Engineer: What surface of the target does this nanobody cover? The target is TsaE, a tRNA threonylcarbamoyladenosine biosynthesis protein from Paracoccaceae.

Target sequence: MPNINAESPELELAGVVELADDAATARIGAALGAALAPGDAALLLGSLGAGKTALARAAIAARLRMAGRPPEDIPSPTFTLIQVYEADAPIWHADLYRLDGEDEVLELGLDEAFADAIVFVEWPEKLGALAPTRRLELSLTAPAKGGRRLDWRGKGGGWGRVAAVLERAS

Starting nanobody: QVQLAESGGGLVQPGGSLRLSCSASGGDIDFIFGGWYRQAPGKQRELVASILDVGDETTNYADSVKGRFTISRDNVEKRVYLEMNNLKPEDTAVYYCNAAYGVDDYWGQGTQVTVSS

Modelled complex:
Amino acid sequence: MPNINAESPELELAGVVELADDAATARIGAALGAALAPGDAALLLGSLGAGKTALARAAIAARLRMAGRPPEDIPSPTFTLIQVYEADAPIWHADLYRLDGEDEVLELGLDEAFADAIVFVEWPEKLGALAPTRRLELSLTAPAKGGRRLDWRGKGGGWGRVAAVLERAS
Amino acid sequence: QVQLAESGGGLVQPGGSLRLSCSASGGDIDFIFGGWYRQAPGKQRELVASILDVGDETTNYADSVKGRFTISRDNVEKRVYLEMNNLKPEDTAVYYCNAAYGVDDYWGQGTQVTVSS
């Protein structure tokens, strides 16, 4: 469903992707990894177990492979809070579930990463006022019959390439 | 379990051509990412060529093989190919097929390519 701000000159792009199984999550993750650019933040919303980490890991793995990097482990950042990868650009993967407040977010250096890196953030609600105004919101839910549903929304401008790639990979 | 098998390696004279093929079995895989790596004795394994298709097809090549090697895929036959032209002694190595899906990587056993007079 499109998200339209009547006072903005740019139309916000949005869509829905049905993720029937883990293979679909891997395919959409690979599409995101290919389409995102330095300075892009992808904020992953959803309950525990909704598939946020799997989607982010698939995207990071794809970007590393595209950059010709040797295969490497892509562990969950739940306990380390931050994992950083060097592809053709830096990639940060943050899981903020365990944080208590915005002061700890600043200590991680995420504000600087938002400017220069590709950033994936799980539990972005913890960012508060530090959330970038230009961001890709990725909301994952688990329908009762199985699989996952991805509702995505590009806040701010510059999401046309991401939208096109997500549509073609669906 | 996905299994990869390479074929098409062998001994060839400098300037010659070879076509490597990689097939996948034991799973429902469609080579979203396919890659060819090579390893010469005493050297680290290096990426030679890769192909990623998530609606658009993107290929990548090591500088040393650009213009001489071409990667392609056939999703119907579940295969990835490496067409190698104008081969040089420096291309001598074991060539490994790689396929990836999500965070999982699959590797073949390797096929020897030897470029020698």
């Amino acid at each position: 469903m499109p998200n339209i701000n009547a006072e903005s000159p740019e139309l916000e792009l949005a869509g829905v992707v049905e993720l029937a199984d883990d293979a679909a999550t891997a395919r959409i993750g690979a599409a995101l990894g290919a389409a995102l650019a330095p300075g892009d933040a992808a904020l992953l919303l959803g309950s525990l177990g909704a598939g946020k980490t799997a989607l982010a890991r698939a995207a990071i793995a794809a970007r590393l492979r595209m950059a010709g990097r040797p295969p490497e482990d892509i562990p969950s950042p739940t306990f380390t809070l931050i994992q950083v990868y060097e592809a053709d650009a830096p990639i940060w993967h943050a899981d903020l579930y365990r944080l208590d407040g915005e002061d700890e977010v600043l200590e991680l250096g995420l504000d600087e990463a938002f400017a220069d890196a590709i950033v994936f953030v799980e539990w972005p609600e913890k960012l508060g006022a530090l959330a970038p105004t230009r961001r890709l919101e990725l909301s994952l839910t688990a329908p009762a019959k199985g699989g996952r549903r991805l509702d995505w929304r590009g806040k701010g401008g510059g999401w046309g390439r991401v939208a096109a790639v997500l549509e073609r990979a669906s | 379990q996905v299994q990869l098998a390479e074929s098409g390696g062998g001994l060839v004279q400098p300037g010659g051509s070879l076509r490597l093929s990689c097939s996948a079995s034991g799973g429902d895989i469609d080579f979203i990412f396919g890659g060819w790596y090579r390893q010469a004795p005493g050297k680290q394994r290096e990426l030679v060529a890769s192909i990623l298709d998530v609606g658009d097809e993107t290929t990548n090549y090591a500088d040393s093989v650009k213009g001489r090697f071409t990667i392609s895929r056939d999703n119907v036959e579940k295969r990835v190919y490496l067409e190698m032209n104008n081969l040089k002694p420096e291309d001598t190595a074991v060539y490994y097929c790689n396929a990836a899906y999500g965070v999982d990587d699959y590797w073949g056993q390797g096929t020897q390519v030897t470029v020698s007079s």

Analyst: It covers a mostly helical patch rich in alanine and arginine. All structures and binding outcomes here are computed predictions, not measurements. Numbering runs sequentially along each chain, without an antibody scheme. The binder's CDR1 loop meets target R27 and R65, CDR2 meets A30, A31, M66 and R168, and CDR3 meets A23, A26, R57, R65 and P71. Each design is compared with the best so far, the reference.

Engineer: What comes of changing the binder's G to V at position 55 and V to T at position 103?

Analyst: The modelled interface deteriorates sharply. In the reference, G55 grazes target R168 and V103 rests against target R57. The new design cannot be placed reliably, so contacts offer no explanation, and neither substitution can be singled out.

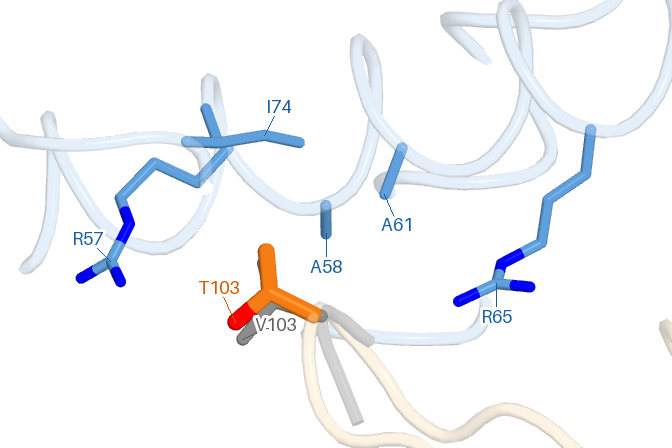
V to T at position 103 near target R57 and I74, with the old side chain gray, the new one orange and target residues blue. The close-ups each come from a single predicted structure, whose polar contacts are dashed; some don't hold up in repeat predictions, and the text doesn't count them.

Engineer: And G to Y at position 34, in CDR1?

Analyst: That is predicted to strengthen binding greatly, and it becomes the reference. Neither residue touches the target steadily, and binder N60 loses its hydrogen bond to the target M66 backbone, so the contacts don't explain the gain. Tyrosine might support the binder's own loops.

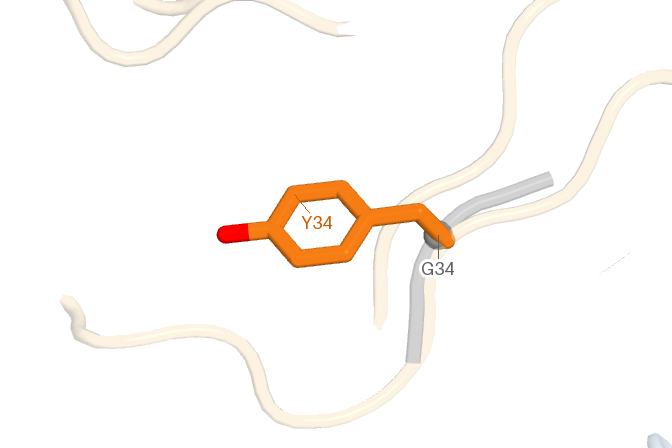
G to Y at position 34, with no target residue close enough to draw.

Engineer: What about I to T at position 32?

Analyst: The predicted effect is positive, and T32 is kept. Both side chains lie against target R27. A smaller, polar residue may be a better neighbour for that charged arginine.

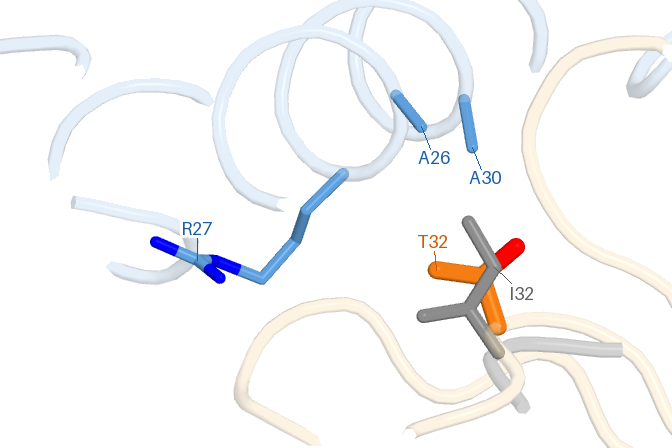
I to T at position 32, beside target A26, R27 and A30.

Engineer: How does G to V at position 55 fare alone?

Analyst: It is predicted to destabilize the complex severely, so G55 stays. Valine goes beyond glycine's light touch on target R168 to pack against V165 and R168. Meanwhile, binder V54 trades its packing against target R27 for a backbone hydrogen bond, which suggests that the extra bulk shifts CDR2 unfavorably.

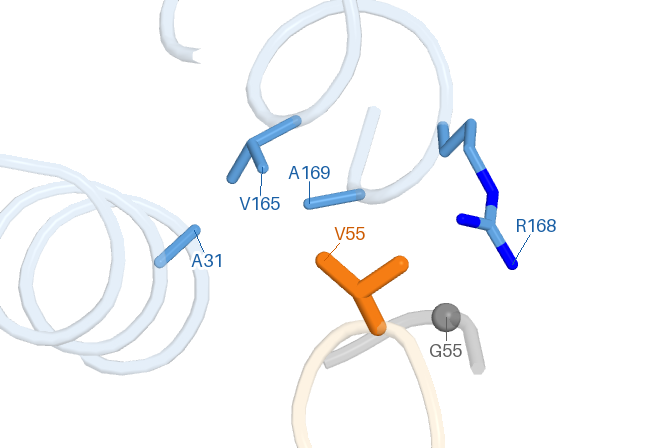
G to V at position 55, near target A31, V165, R168 and A169.

Engineer: And next door, V to S at position 54?

Analyst: The predicted effect is strongly negative, and the reference stands. Valine contacts target R27, A30 and A31, while serine keeps only the alanines. Their methyl groups probably make poor company for a hydroxyl.

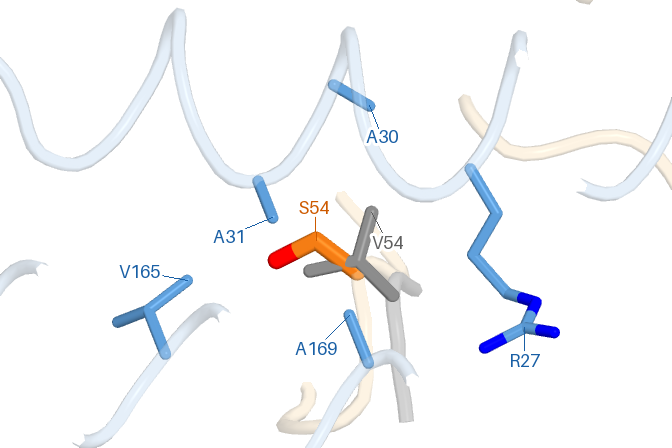
V to S at position 54, facing target R27, A30 and A31.

Engineer: In CDR3, what about G to N at position 102 with D to Y at position 105?

Analyst: The pair is predicted to impair binding greatly and is dropped. N102 keeps the backbone hydrogen bond to target R65 and adds contact with A26. Y105 lies against target R65 and P71 but gives up aspartate's salt bridge to R65, and binder T32 loses target R27. The missing charge is a plausible cause, though it isn't isolated here.

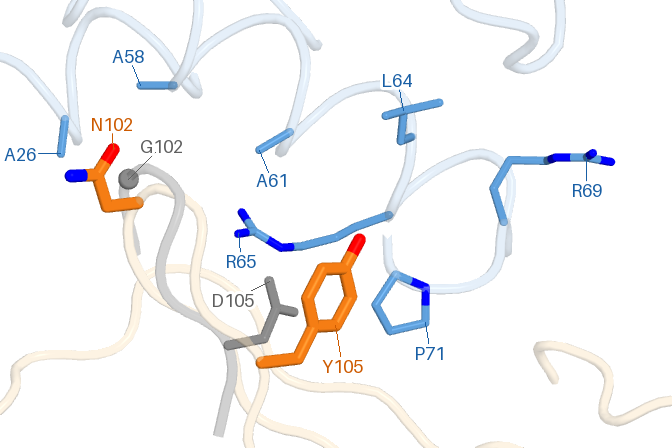
G to N at position 102 and D to Y at position 105, with target A26, R65 and P71.

Engineer: Suppose it is G to I at position 102 and D to G at position 105?

Analyst: The modelled interface deteriorates badly, so neither is kept. I102 retains the backbone bond and reaches target A26, R27 and A58, while binder V103 gains a backbone hydrogen bond to target R65. G105 hardly reaches that arginine, and the added contacts apparently cannot make up for the salt bridge.

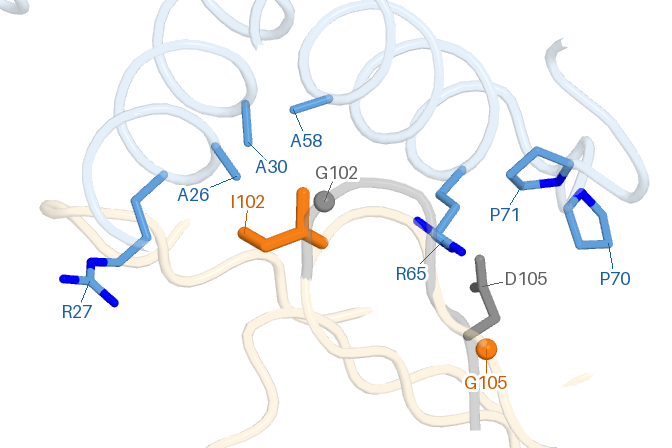
G to I at position 102 and D to G at position 105, with target A26, R27, A58 and R65.

Engineer: What about T to I at position 58 with G to S at position 102?

Analyst: Together they are predicted to improve binding, giving a new reference. In CDR2, I58 brushes target A34, where threonine has no steady contact. S102 preserves the backbone bond to target R65. Binder Y101 gains a hydrogen bond to the target A23 backbone, while binder V54 loses target R27. Either substitution could be responsible.

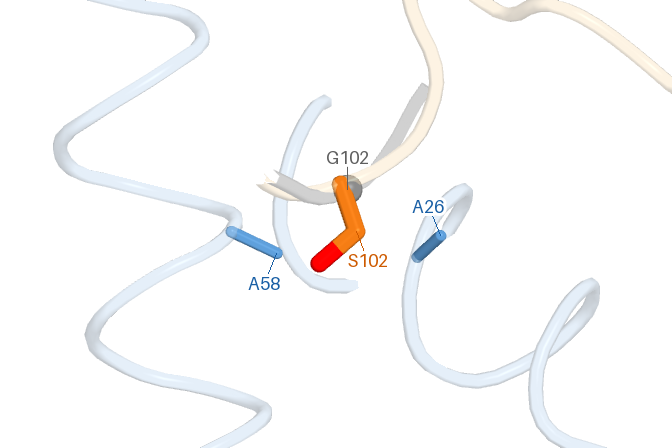
G to S at position 102, near target A26 and A58.

Engineer: And G to S at position 55 with Y to D at position 101?

Analyst: This is predicted to weaken binding drastically, and the reference is unchanged. G55 sits lightly against target R168 and A169, and Y101 lies along target D22, A23 and A26, but the new design has no dependable placement. Aspartate might be repelled by D22, although the serine could also contribute.

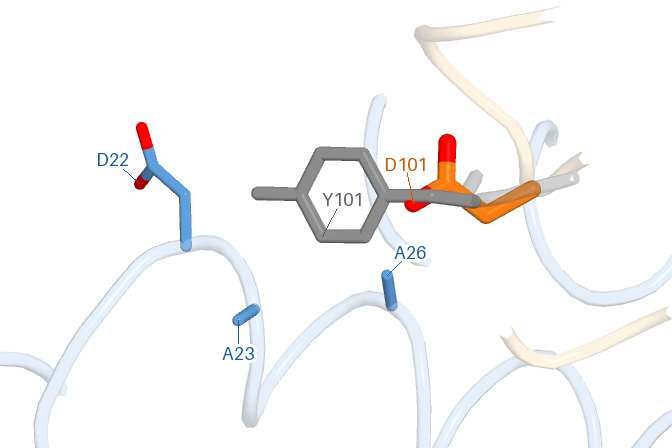
Y to D at position 101, beside target D22, A23 and A26.

Engineer: What follows from D to Q at position 56 and S to Y at position 102?

Analyst: The predicted effect is about neutral, so neither carries forward. Q56 replaces the salt bridge to target R168 with a hydrogen bond and packing. Y102 keeps the backbone bond, contacts target A26, A54, R57 and A58, and hydrogen bonds to R57. Binder V54 also regains target R27. Gains and losses may cancel, or both substitutions may matter little.

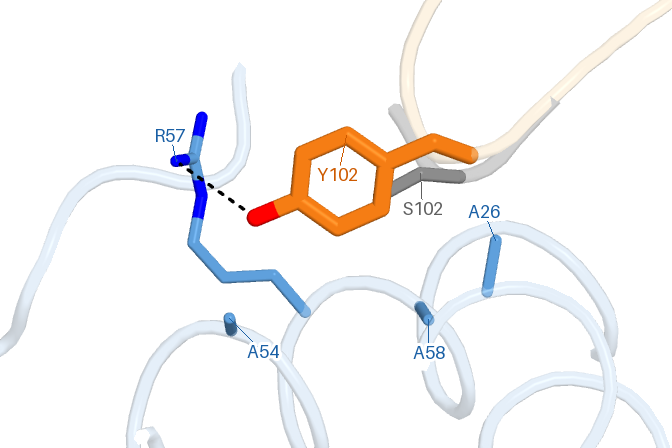
S to Y at position 102, among target A26, A54, R57 and A58.

Engineer: What does G to V at position 55 do on the current reference?

Analyst: It is predicted to impair binding and is set aside. Valine presses more closely than glycine on target R168 and A169. Target R27 gains a salt bridge from binder D30 and a backbone hydrogen bond from binder D53. These additions don't explain the setback, though adjacent valines might strain the loop.

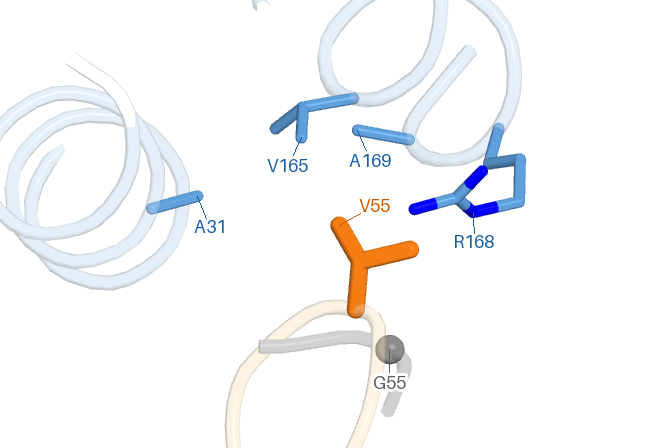
G to V at position 55, with target A31, V165, R168 and A169.

Engineer: How about F to I at position 33, S to D at position 102 and D to F at position 105?

Analyst: The predicted effect is large and negative, so all are discarded. I33 still contacts target R65 and adds A62, and binder N60 regains its bond to target M66. However, D102 touches target A26 without the backbone bond to R65, and F105 exchanges the salt bridge for packing against target R65 and P71. Depriving R65 of these polar partners is a likely cost.

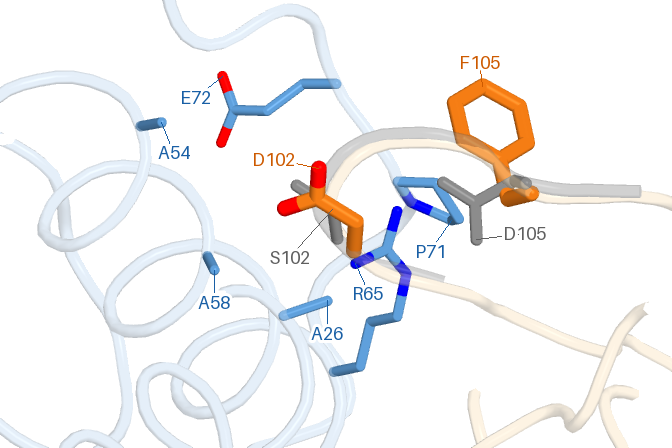
S to D at position 102 and D to F at position 105, near target A26, R65 and P71.

Engineer: And D to L at position 104?

Analyst: The modelled interface fares about the same, and D104 stays. Either residue only skims target R65, so this charge seems dispensable. Binder framework residues Y37 and W107 pick up target P70, while binder Y101 loses its hold on target A23.

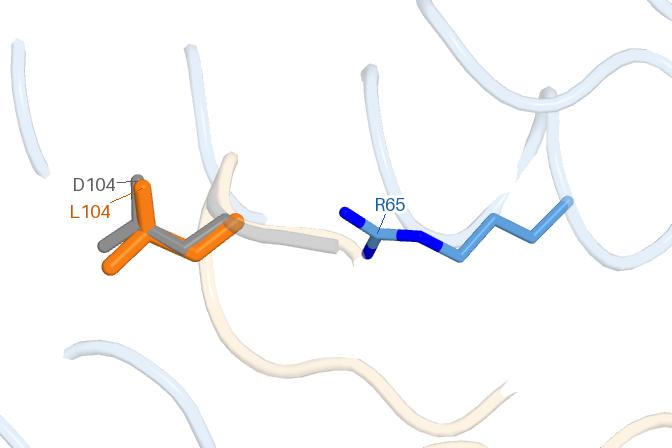
D to L at position 104, beside target R65.

Engineer: What about D to W at position 105 alone?

Analyst: That is predicted to destabilize the complex, so aspartate remains. Tryptophan lies against target R65 and P71 but cannot form the salt bridge. With no other substitution involved, this is the clearest sign that charge pairing serves better here than aromatic packing.

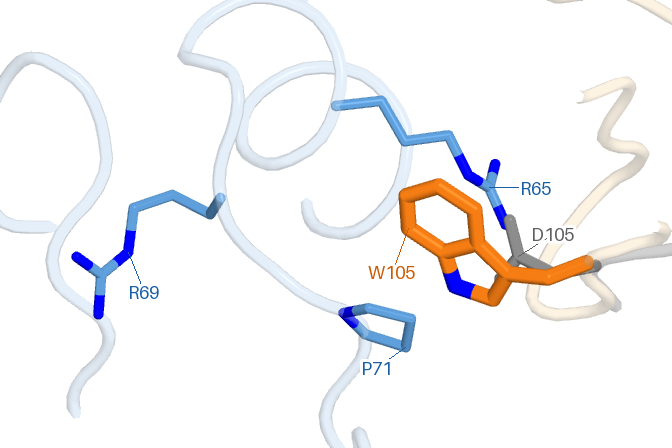
D to W at position 105, near target R65, R69 and P71.

Engineer: What happens with V to A at position 54, G to V at position 55 and Y to V at position 101?

Analyst: The modelled interface improves, and all three are kept. A54 retains target A30 and A31 and adds packing and a backbone hydrogen bond to R27, which the binder's D53 backbone also engages. V55 settles against target A31, V165, R168 and A169, well beyond glycine's reach. V101 gives up tyrosine's contacts with target D22 and A23 and only grazes A26 and R65. Since V55 fares poorly beside V54, alanine may give it room, but the substitution at 101 could matter too.

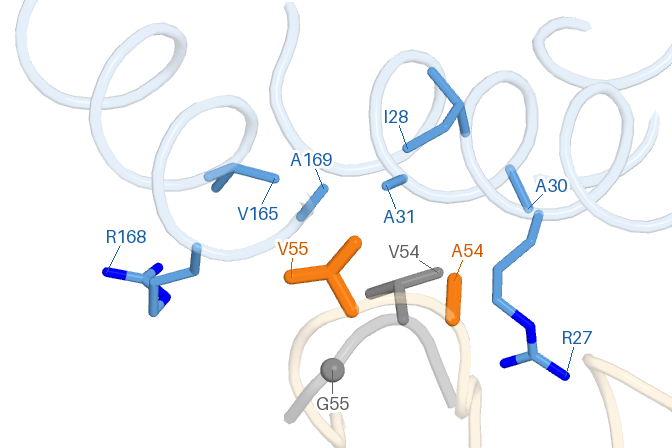
V to A at position 54 and G to V at position 55, with target R27, A30, A31, V165, R168 and A169.

Engineer: Which design is best overall?

Analyst: That last one, which is predicted to bind far better than the start and has a confidently modelled interface. Its new residues are T32, Y34, A54, V55, I58, V101 and S102.

Final sequence: QVQLAESGGGLVQPGGSLRLSCSASGGDIDFTFYGWYRQAPGKQRELVASILDAVDEITNYADSVKGRFTISRDNVEKRVYLEMNNLKPEDTAVYYCNAAVSVDDYWGQGTQVTVSS

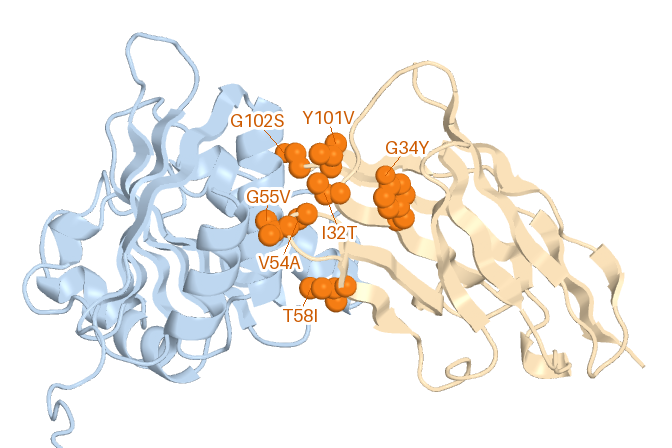
The whole final complex, with the target pale blue, the binder pale orange and side chains that differ from the start as orange spheres.

Engineer: So what does this target want from a binder?

Analyst: The predictions favor polar partners for its arginines and compact nonpolar groups on its alanines. Target R65 takes a salt bridge from binder D105, a backbone hydrogen bond from S102, and packing from F33 and A100. In CDR2, a small nonpolar residue at 54 alongside valine at 55 covers target A30, A31, V165 and A169, while the loop's backbone engages target R27. Binder D56 pairs with target R168, though glutamine may also serve.

The predictions also favor threonine at binder position 32 and, despite no steady target contact, tyrosine at 34. Further packing comes from binder I58 on target M66, V103 on target R57 and I74, and framework residues on target G68 and P70.

They argue against removing the charge at 105, placing serine at 54, or adding valine at 55 while V54 and Y101 remain. Extra contacts alone are no guarantee of better predicted binding.